Changing an antibody Fv against a DUF2288 domain-containing protein

The target is a DUF2288 domain-containing protein from Geobacteraceae.

Target sequence: MSAIKEELATKIDSTDWLSLRAHLERGGVIIVDPMLDLAEVGAAVANDEVKTVERWLLSGLLSKPSAEQIQAWDAESGKSFLCLIVSPYVLAQEERPVKG

Starting heavy chain (HC) and light chain (LC) variable domains, each numbered sequentially: VH: DVQLQESGPSLVKPSQTLSLTCSVTGDSVTNYILSWIRKFPGNRLEYMGYVSFDGSTNYNPSLKSRISITRDTSKNQYYLDLNSVTTEDTATYYCANIAQRYWGQGTLVTVSA VL: DIVLTQSPATLSVTPGNSVSLSCRASQSVDIYLHWYQQKSHESPRLLIKYSQYLESGIPSRFRGRGRGTRFRLSINSVETEDFGMYFCQQLYGLTLTFGGGTKLEIK

Backbone model:
Amino acid sequence: MSAIKEELATKIDSTDWLSLRAHLERGGVIIVDPMLDLAEVGAAVANDEVKTVERWLLSGLLSKPSAEQIQAWDAESGKSFLCLIVSPYVLAQEERPVKG
Amino acid sequence: DVQLQESGPSLVKPSQTLSLTCSVTGDSVTNYILSWIRKFPGNRLEYMGYVSFDGSTNYNPSLKSRISITRDTSKNQYYLDLNSVTTEDTATYYCANIAQRYWGQGTLVTVSA
Amino acid sequence: DIVLTQSPATLSVTPGNSVSLSCRASQSVDIYLHWYQQKSHESPRLLIKYSQYLESGIPSRFRGRGRGTRFRLSINSVETEDFGMYFCQQLYGLTLTFGGGTKLEIK
């Protein structure tokens, strides 16, 4: 794990959907697929690893929120995300529900 | 629901420019990386290129001298222009997002004198 | 360009039997390989993303596996609706490429 990745991992925070929704108007929200490590994605963005980030975008592992997703999240009570700010982006990953 | 739909001529003469429109409904074109893909007779698929979130483009090198992909965010459309077509450009043309979850229905374009 | 070679070109199967389709890349594409189904007169339909992850709405009888240069799509207990063309696509290289396809047909 790189020093940058370790540093970024300490900055990951849980954020409710309504707070994240406010950032949508600026267009900086990137959804990170659950199979990726959020700190690893943050490090790749911070280090300007262009080819790695492009590969994730082309495969759909990174995406902008779709209207369908936003509609579903607007209707969901208590929806939360793990978030990591790597300016100018807000990287957001859906939190999986904790088992009973 | 996001829907993509191709439109444009079904017949184009050799040496002309093939121009197609993809109309996007249900979401903004700026939320996707949007591509053009074509299927030749014989079922071979060819990726042609894409336009990214910020309007930047990437093209298949085999087409780079002839292809242009653009978009109009106010109309929520993006476009394919393929210059100097030949009969070898006869294909079904699809618009799709880059992860290829959403595809248009496809439009057959025949290049013939 | 990264060349994807699909085999066999045609696969004949009786409904209820299981099949496995192959896609081989000319160089490593890691996990960045998708599988599509295309039936006559339809647009391609995404089945499997990132080698092994089932797209929403796709039946669980479809399974993908592989990493690097060798990938397989398995269909357990083929149903009549499964006949058609299957394509692999790599999303690792600068130019996205597709395999030549496998036609799955009734025996």

All structures and effects on binding described here are computed predictions, and none comes from a laboratory measurement.

1. What does LC Y32R, in CDR-L1, do to the starting design? Result: It is predicted to weaken binding greatly. LC Y32 lies against R55, W56 and S59 of a target helix and hydrogen-bonds to W56, whereas the arginine variant cannot be placed on the target with confidence. Arginine removes a broad aromatic ring and brings a positive charge near target R55, either of which could explain the loss. The starting design remains the parent sequence.

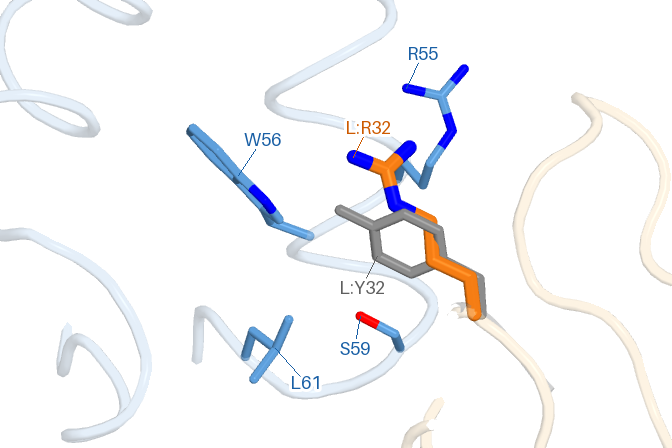
LC Y32R, overlaid on the earlier design's pose, beside target R55, W56, S59 and L61, with the old side chain gray, the new one orange and the target's residues blue. Here and below, any dashes link polar atoms that lie close in one sampled model; some don't hold up in repeat predictions, and the text doesn't count them.

2. How does HC I33L + HC Y102L + LC L91I compare with the parent sequence? Result: It scores below the parent sequence and is set aside. In CDR-H1, leucine at HC 33 keeps the contact with target L57 and adds one with L58. In CDR-H3, HC Y102 only grazes target E68, and its replacement makes no lasting contact. Isoleucine at LC 91, in CDR-L3, meets target S59 just as leucine does. These contacts do not explain the decline, and no single change can be blamed.

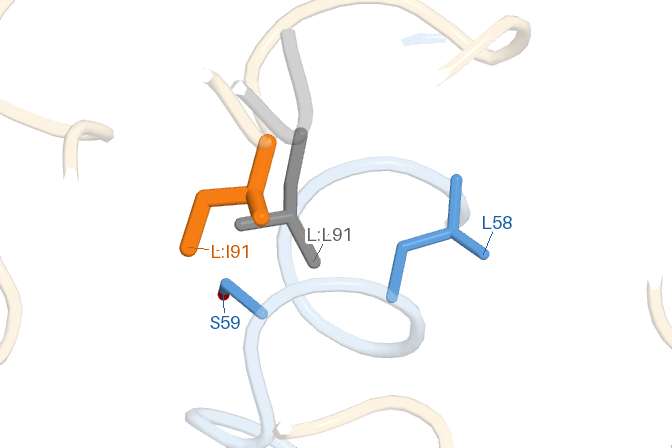
LC L91I with target L58 and S59.

3. What happens with HC I33W alone? Result: Predicted affinity falls steeply, and the parent sequence stays. HC I33 makes a hydrophobic contact with L57 on the target helix, but with tryptophan there, no reliable binding arrangement emerges. Both side chains are hydrophobic, so size and shape are the likely issue: the double ring may not fit the space that isoleucine fills.

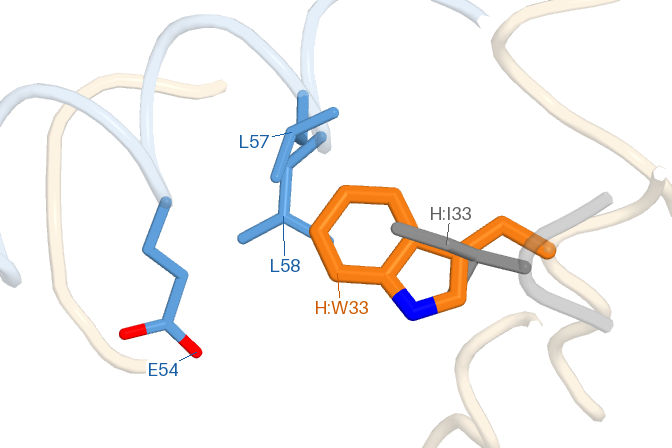
HC I33W with target E54, L57 and L58.

4. How does HC Y50K + LC H34N + LC L91Q fare? Result: It is far inferior by the score and is dropped. In the parent sequence, HC Y50 of CDR-H2 hydrogen-bonds to target E54 and rests on L58, LC H34 of CDR-L1 brushes target S59, and LC L91 sits against that serine. The variant's position on the target is too uncertain to read contacts from. Lysine might seem a natural partner for E54, but this round also trades an aromatic ring and a leucine for polar side chains. Lost hydrophobic packing is a plausible cause, though the changes cannot be separated.

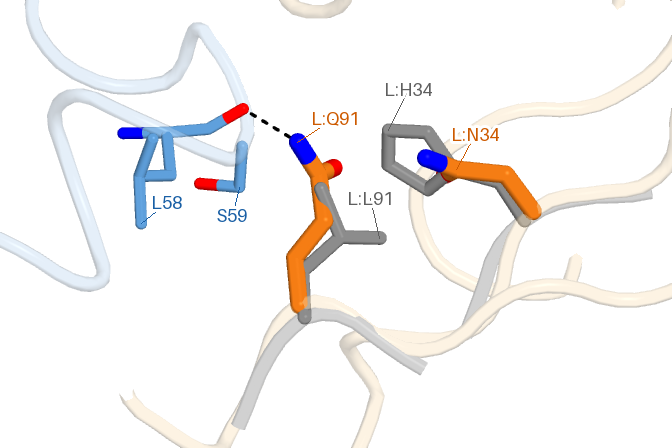
LC L91Q + LC H34N with target L58 and S59.

5. What is the effect of HC N31D + HC I98L + HC Q100Y? Result: The combination is predicted to impair binding severely, so the parent sequence is unchanged. HC N31, in CDR-H1, lightly touches target K64 and P65. In CDR-H3, HC I98 contacts target L58, while HC Q100 has no steady partner. The variant yields no trustworthy complex, despite the chance for aspartate to attract K64. Different branching at HC 98 or added bulk at HC 100 could disturb the fit, but the old contacts do not identify a cause.

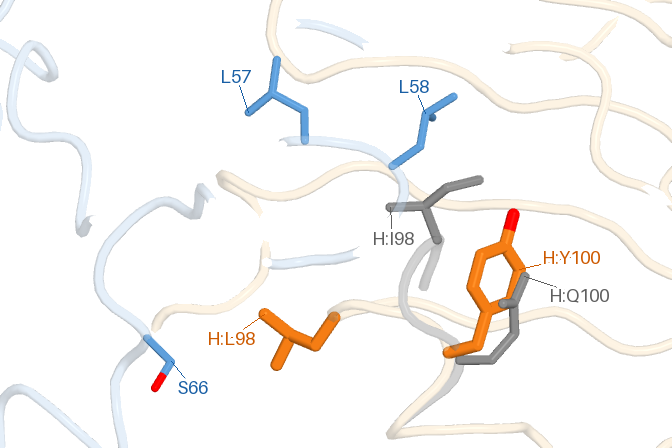
HC I98L + HC Q100Y, overlaid on the earlier design's pose, with target L57, L58 and S66.

6. Where does HC Y50E stand against the parent sequence? Result: It scores far below and is discarded. The tyrosine offers a hydroxyl to target E54 and a ring to L58, and with glutamate in its place the model finds no convincing way to dock the Fv. Glutamate would probably repel E54 and cover L58 poorly. Together with the lysine in round 4, this suggests that a charge of either sign is a poor substitute for the ring, although only glutamate is tested alone.

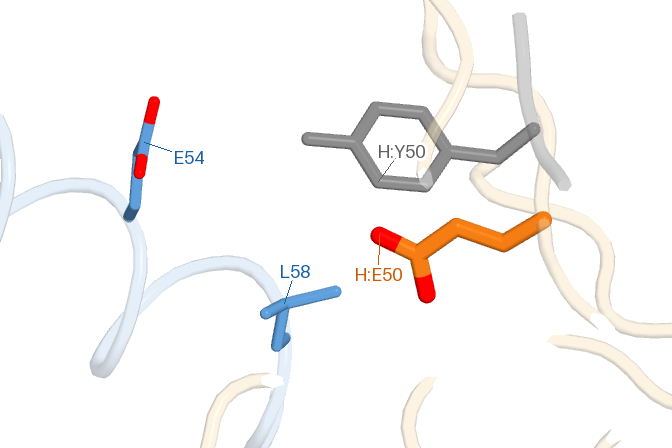
HC Y50E with target E54 and L58.

7. What follows from LC Y92W, in CDR-L3? Result: Predicted affinity rises, and this variant becomes the parent sequence. Like the tyrosine, LC W92 lies against target R55 and hydrogen-bonds to it through its own backbone, a bond that needs no particular side chain. Nearby, LC L94 gains a contact with target E54. The larger ring system probably gives the long arginine side chain a better surface to rest on, and it may also shift the loop toward the helix.

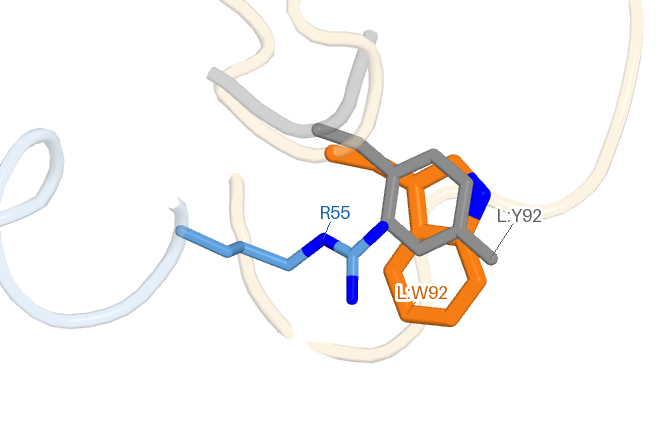
LC Y92W with target R55.

8. How does HC F53W + HC Q100R + LC T95P perform? Result: It is superior by the score, and all three changes join LC W92 in the parent sequence. In CDR-H2, HC W53 spans target L57 and K64, as the phenylalanine does by this stage. Where glutamine has no stable contact, HC R100 hydrogen-bonds to the backbone of target K64 and lies against S66, both in the loop after the helix. LC 95, in CDR-L3, has no steady target contact before or after. Elsewhere, HC N31 settles against target K64 and LC L94 against L58, while HC D27 leaves target A67 and HC Y102 loses a hydrogen bond to E68. The broader ring, the arginine's reach and a loop stiffened by proline could each help, but this round cannot divide the credit.

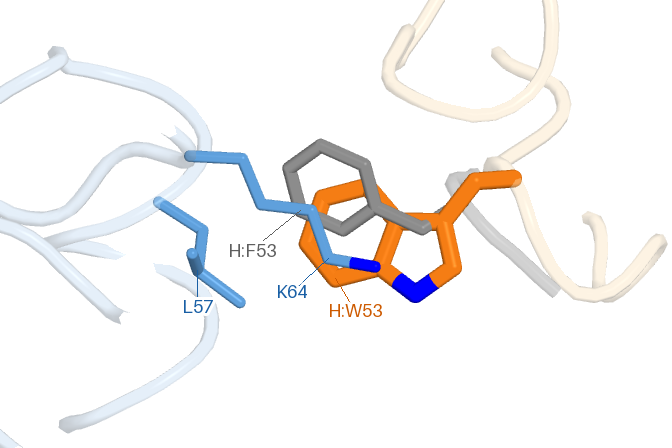
HC F53W with target L57 and K64.

9. What does HC W53V do? Result: It is predicted to weaken binding, and the tryptophan stays. HC W53 touches both L57 and K64 of the target, whereas valine holds on to neither. HC N31 also loses target K64, and LC L94 loses E54 and L58. Valine is hydrophobic but apparently too short to bridge the helix and the loop, and the losses on the other chain suggest that the whole Fv sits differently as a result.

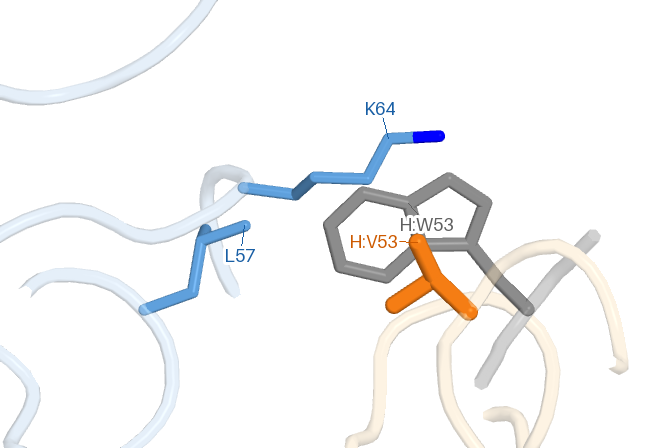
HC W53V with target L57 and K64.

10. What comes of HC W53L + LC Y32Q + LC Y53I? Result: Predicted affinity falls sharply, and none of these changes is kept. Leucine at HC 53 still reaches target L57 and K64, and isoleucine at LC 53, in CDR-L2, retains the tyrosine's contact with target M35. The clearest difference is at LC 32, where tyrosine covers target R55, W56, S59 and L61 and hydrogen-bonds to W56, but glutamine only skims S59 and L61. HC R100 gains a hydrogen bond to target S66, while HC N31 loses K64 and LC L94 loses E54. Round 1 also points to LC 32 as a likely contributor, though three aromatic rings are removed together here.

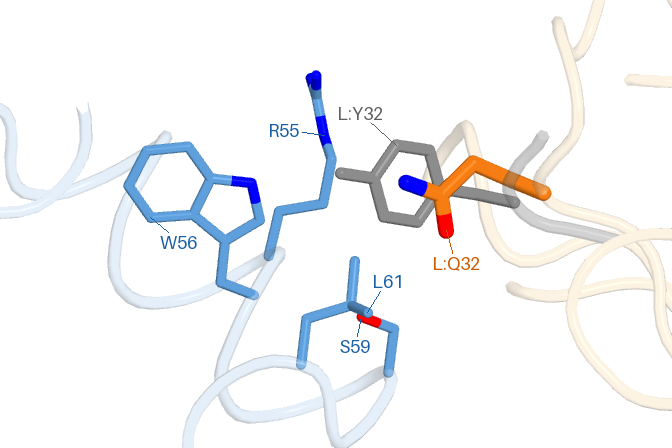
LC Y32Q with target R55, W56, S59 and L61.

11. How does LC Y50D, in CDR-L2, affect the design? Result: It is inferior by the score and is not carried forward. LC Y50 nestles against target M35, S59 and L61 and hydrogen-bonds to the backbone of S59. Aspartate makes only glancing contact with those residues and loses the bond, and LC Y32 slips off target S59 as well. A short, charged side chain seems ill suited to this patch, where methionine and leucine offer nonpolar surface to a ring.

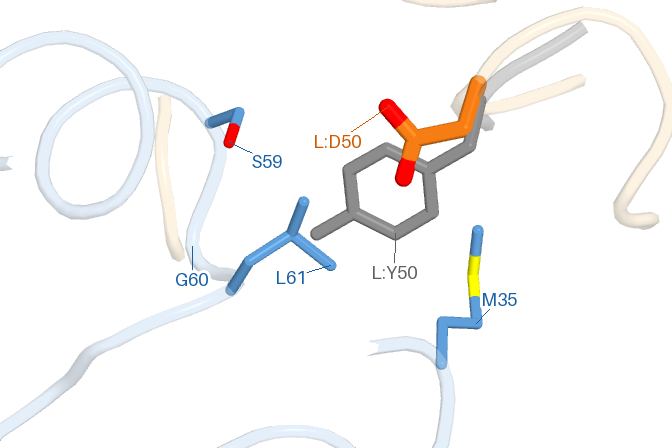
LC Y50D with target M35, S59, G60 and L61.

12. What is the outcome of HC S52F + HC W53F + LC W92Y? Result: The variant scores below the parent sequence, which is retained. In CDR-H2, HC F52 adds a contact with target L57 that serine lacks. HC F53 and LC Y92, both starting residues, keep the same target partners as the tryptophans they replace. However, HC N31 loses target K64, LC L94 loses E54, and HC D1 comes close to the similarly negative target E68. The result fits a preference for the two tryptophans, although the new phenylalanine at HC 52 could also be responsible.

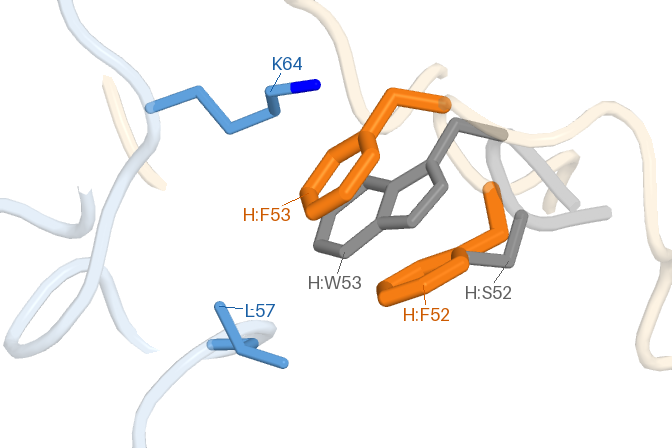
HC W53F + HC S52F with target L57 and K64.

13. What happens when the change is HC Y50W? Result: It is predicted to impair binding, so tyrosine remains. Tryptophan preserves the packing against target E54 and L58 but not the hydrogen bond to E54. HC I33 also loses a contact with target L58, while HC D27 picks one up with S66. The penalty is milder than those seen with glutamate or the lysine combination against the earlier parent sequence. A ring therefore seems to do part of the job, with tyrosine's size and hydroxyl supplying the rest.

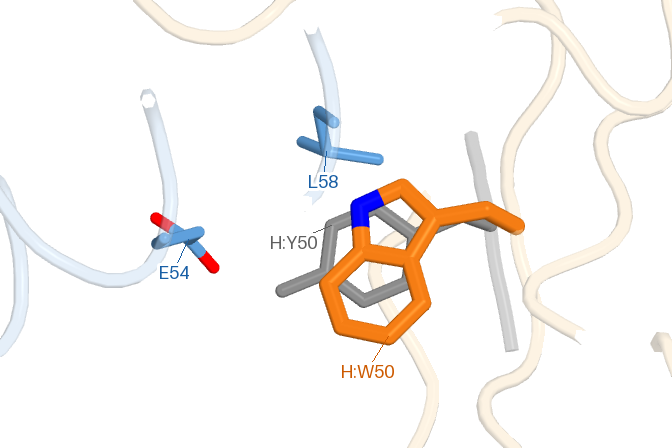
HC Y50W with target E54 and L58.

14. How does HC N31Y + LC Y32Q + LC Y53E rank? Result: Predicted affinity falls, and the parent sequence stands. HC Y31 contacts target K64 as asparagine does, but HC W53 loses that lysine. LC Q32 touches target R55 and hydrogen-bonds to S59, giving up the tyrosine's contacts with W56 and L61. LC E53 still meets target M35 but places its negative charge near target D33. Target L58 gains LC L96 as a partner and loses LC L94. Reduced coverage at LC 32 and charge repulsion are both plausible costs. The same glutamine makes different contacts in round 10, so its placement appears to depend on the accompanying changes.

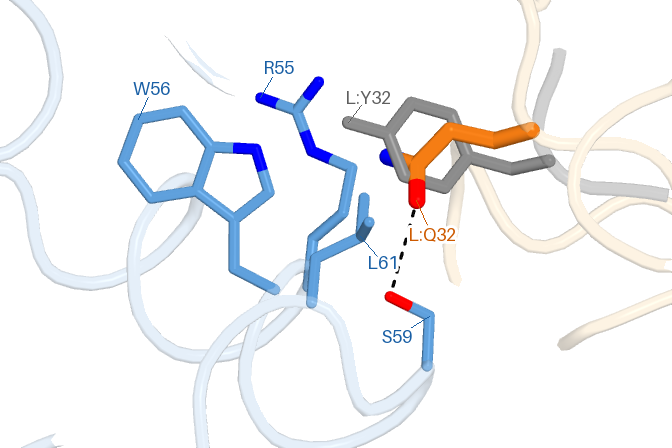
LC Y32Q with target R55, W56, S59 and L61.

15. What does HC W53P do to the parent sequence? Result: It is predicted to weaken binding markedly and is not adopted. Of the tryptophan's two target partners, proline keeps K64 and loses L57, and HC N31 also parts from K64. Contacts alone do not explain why it fares worse than valine, which holds neither partner. Beyond being small, proline restricts the backbone and may distort CDR-H2.

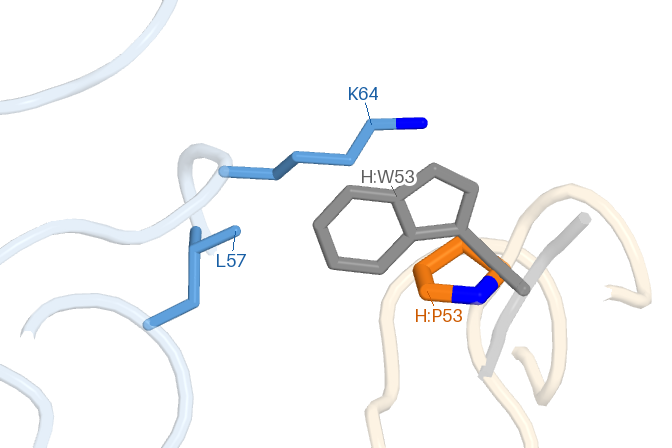
HC W53P with target L57 and K64.

The best design overall is the one from round 8, carrying HC F53W + HC Q100R + LC Y92W + LC T95P. It scores far above the starting design, and its interface is predicted with confidence.

Final sequence: VH: DVQLQESGPSLVKPSQTLSLTCSVTGDSVTNYILSWIRKFPGNRLEYMGYVSWDGSTNYNPSLKSRISITRDTSKNQYYLDLNSVTTEDTATYYCANIARRYWGQGTLVTVSA VL: DIVLTQSPATLSVTPGNSVSLSCRASQSVDIYLHWYQQKSHESPRLLIKYSQYLESGIPSRFRGRGRGTRFRLSINSVETEDFGMYFCQQLWGLPLTFGGGTKLEIK

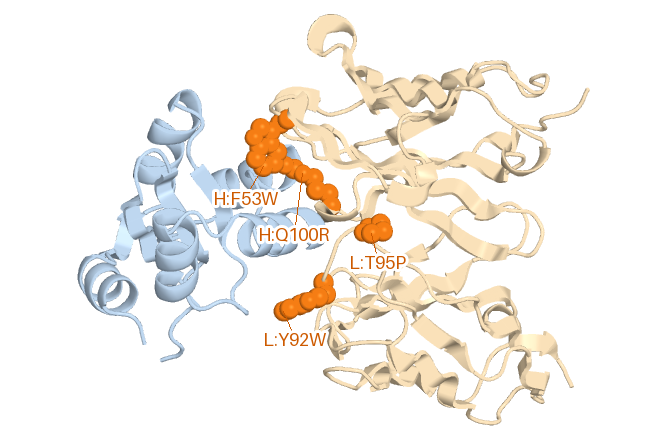
The whole final complex, with the target pale blue, the binder pale orange and the side chains that differ from the start as orange spheres.

Against this target, the predictions favor aromatic side chains gathered around the helix from E54 to S59 and the loop that follows it. Tyrosine is preferred at LC 32, covering target R55, W56, S59 and L61; at HC 50, resting on L58 and hydrogen-bonding to E54; and at LC 50, covering M35 and L61 and bonding to the S59 backbone. Tryptophan is favored at LC 92 against target R55, and a large ring, with tryptophan in the best design, at HC 53 across L57 and K64.

Around these, the best design has a compact hydrophobic residue at HC 33 for target L57 and L58, leucines at LC 91 for S59 and LC 94 for E54 and L58, and tyrosine at LC 53 for M35. HC R100 reaches the target's K64 backbone, though neither it nor LC P95 is tested alone.

The predictions argue against replacing the three central tyrosines with charged or smaller polar residues, putting tryptophan at HC 33 or HC 50, and shrinking HC 53 to valine or proline. They also discourage an acidic side chain near target E54 and, less certainly, near D33.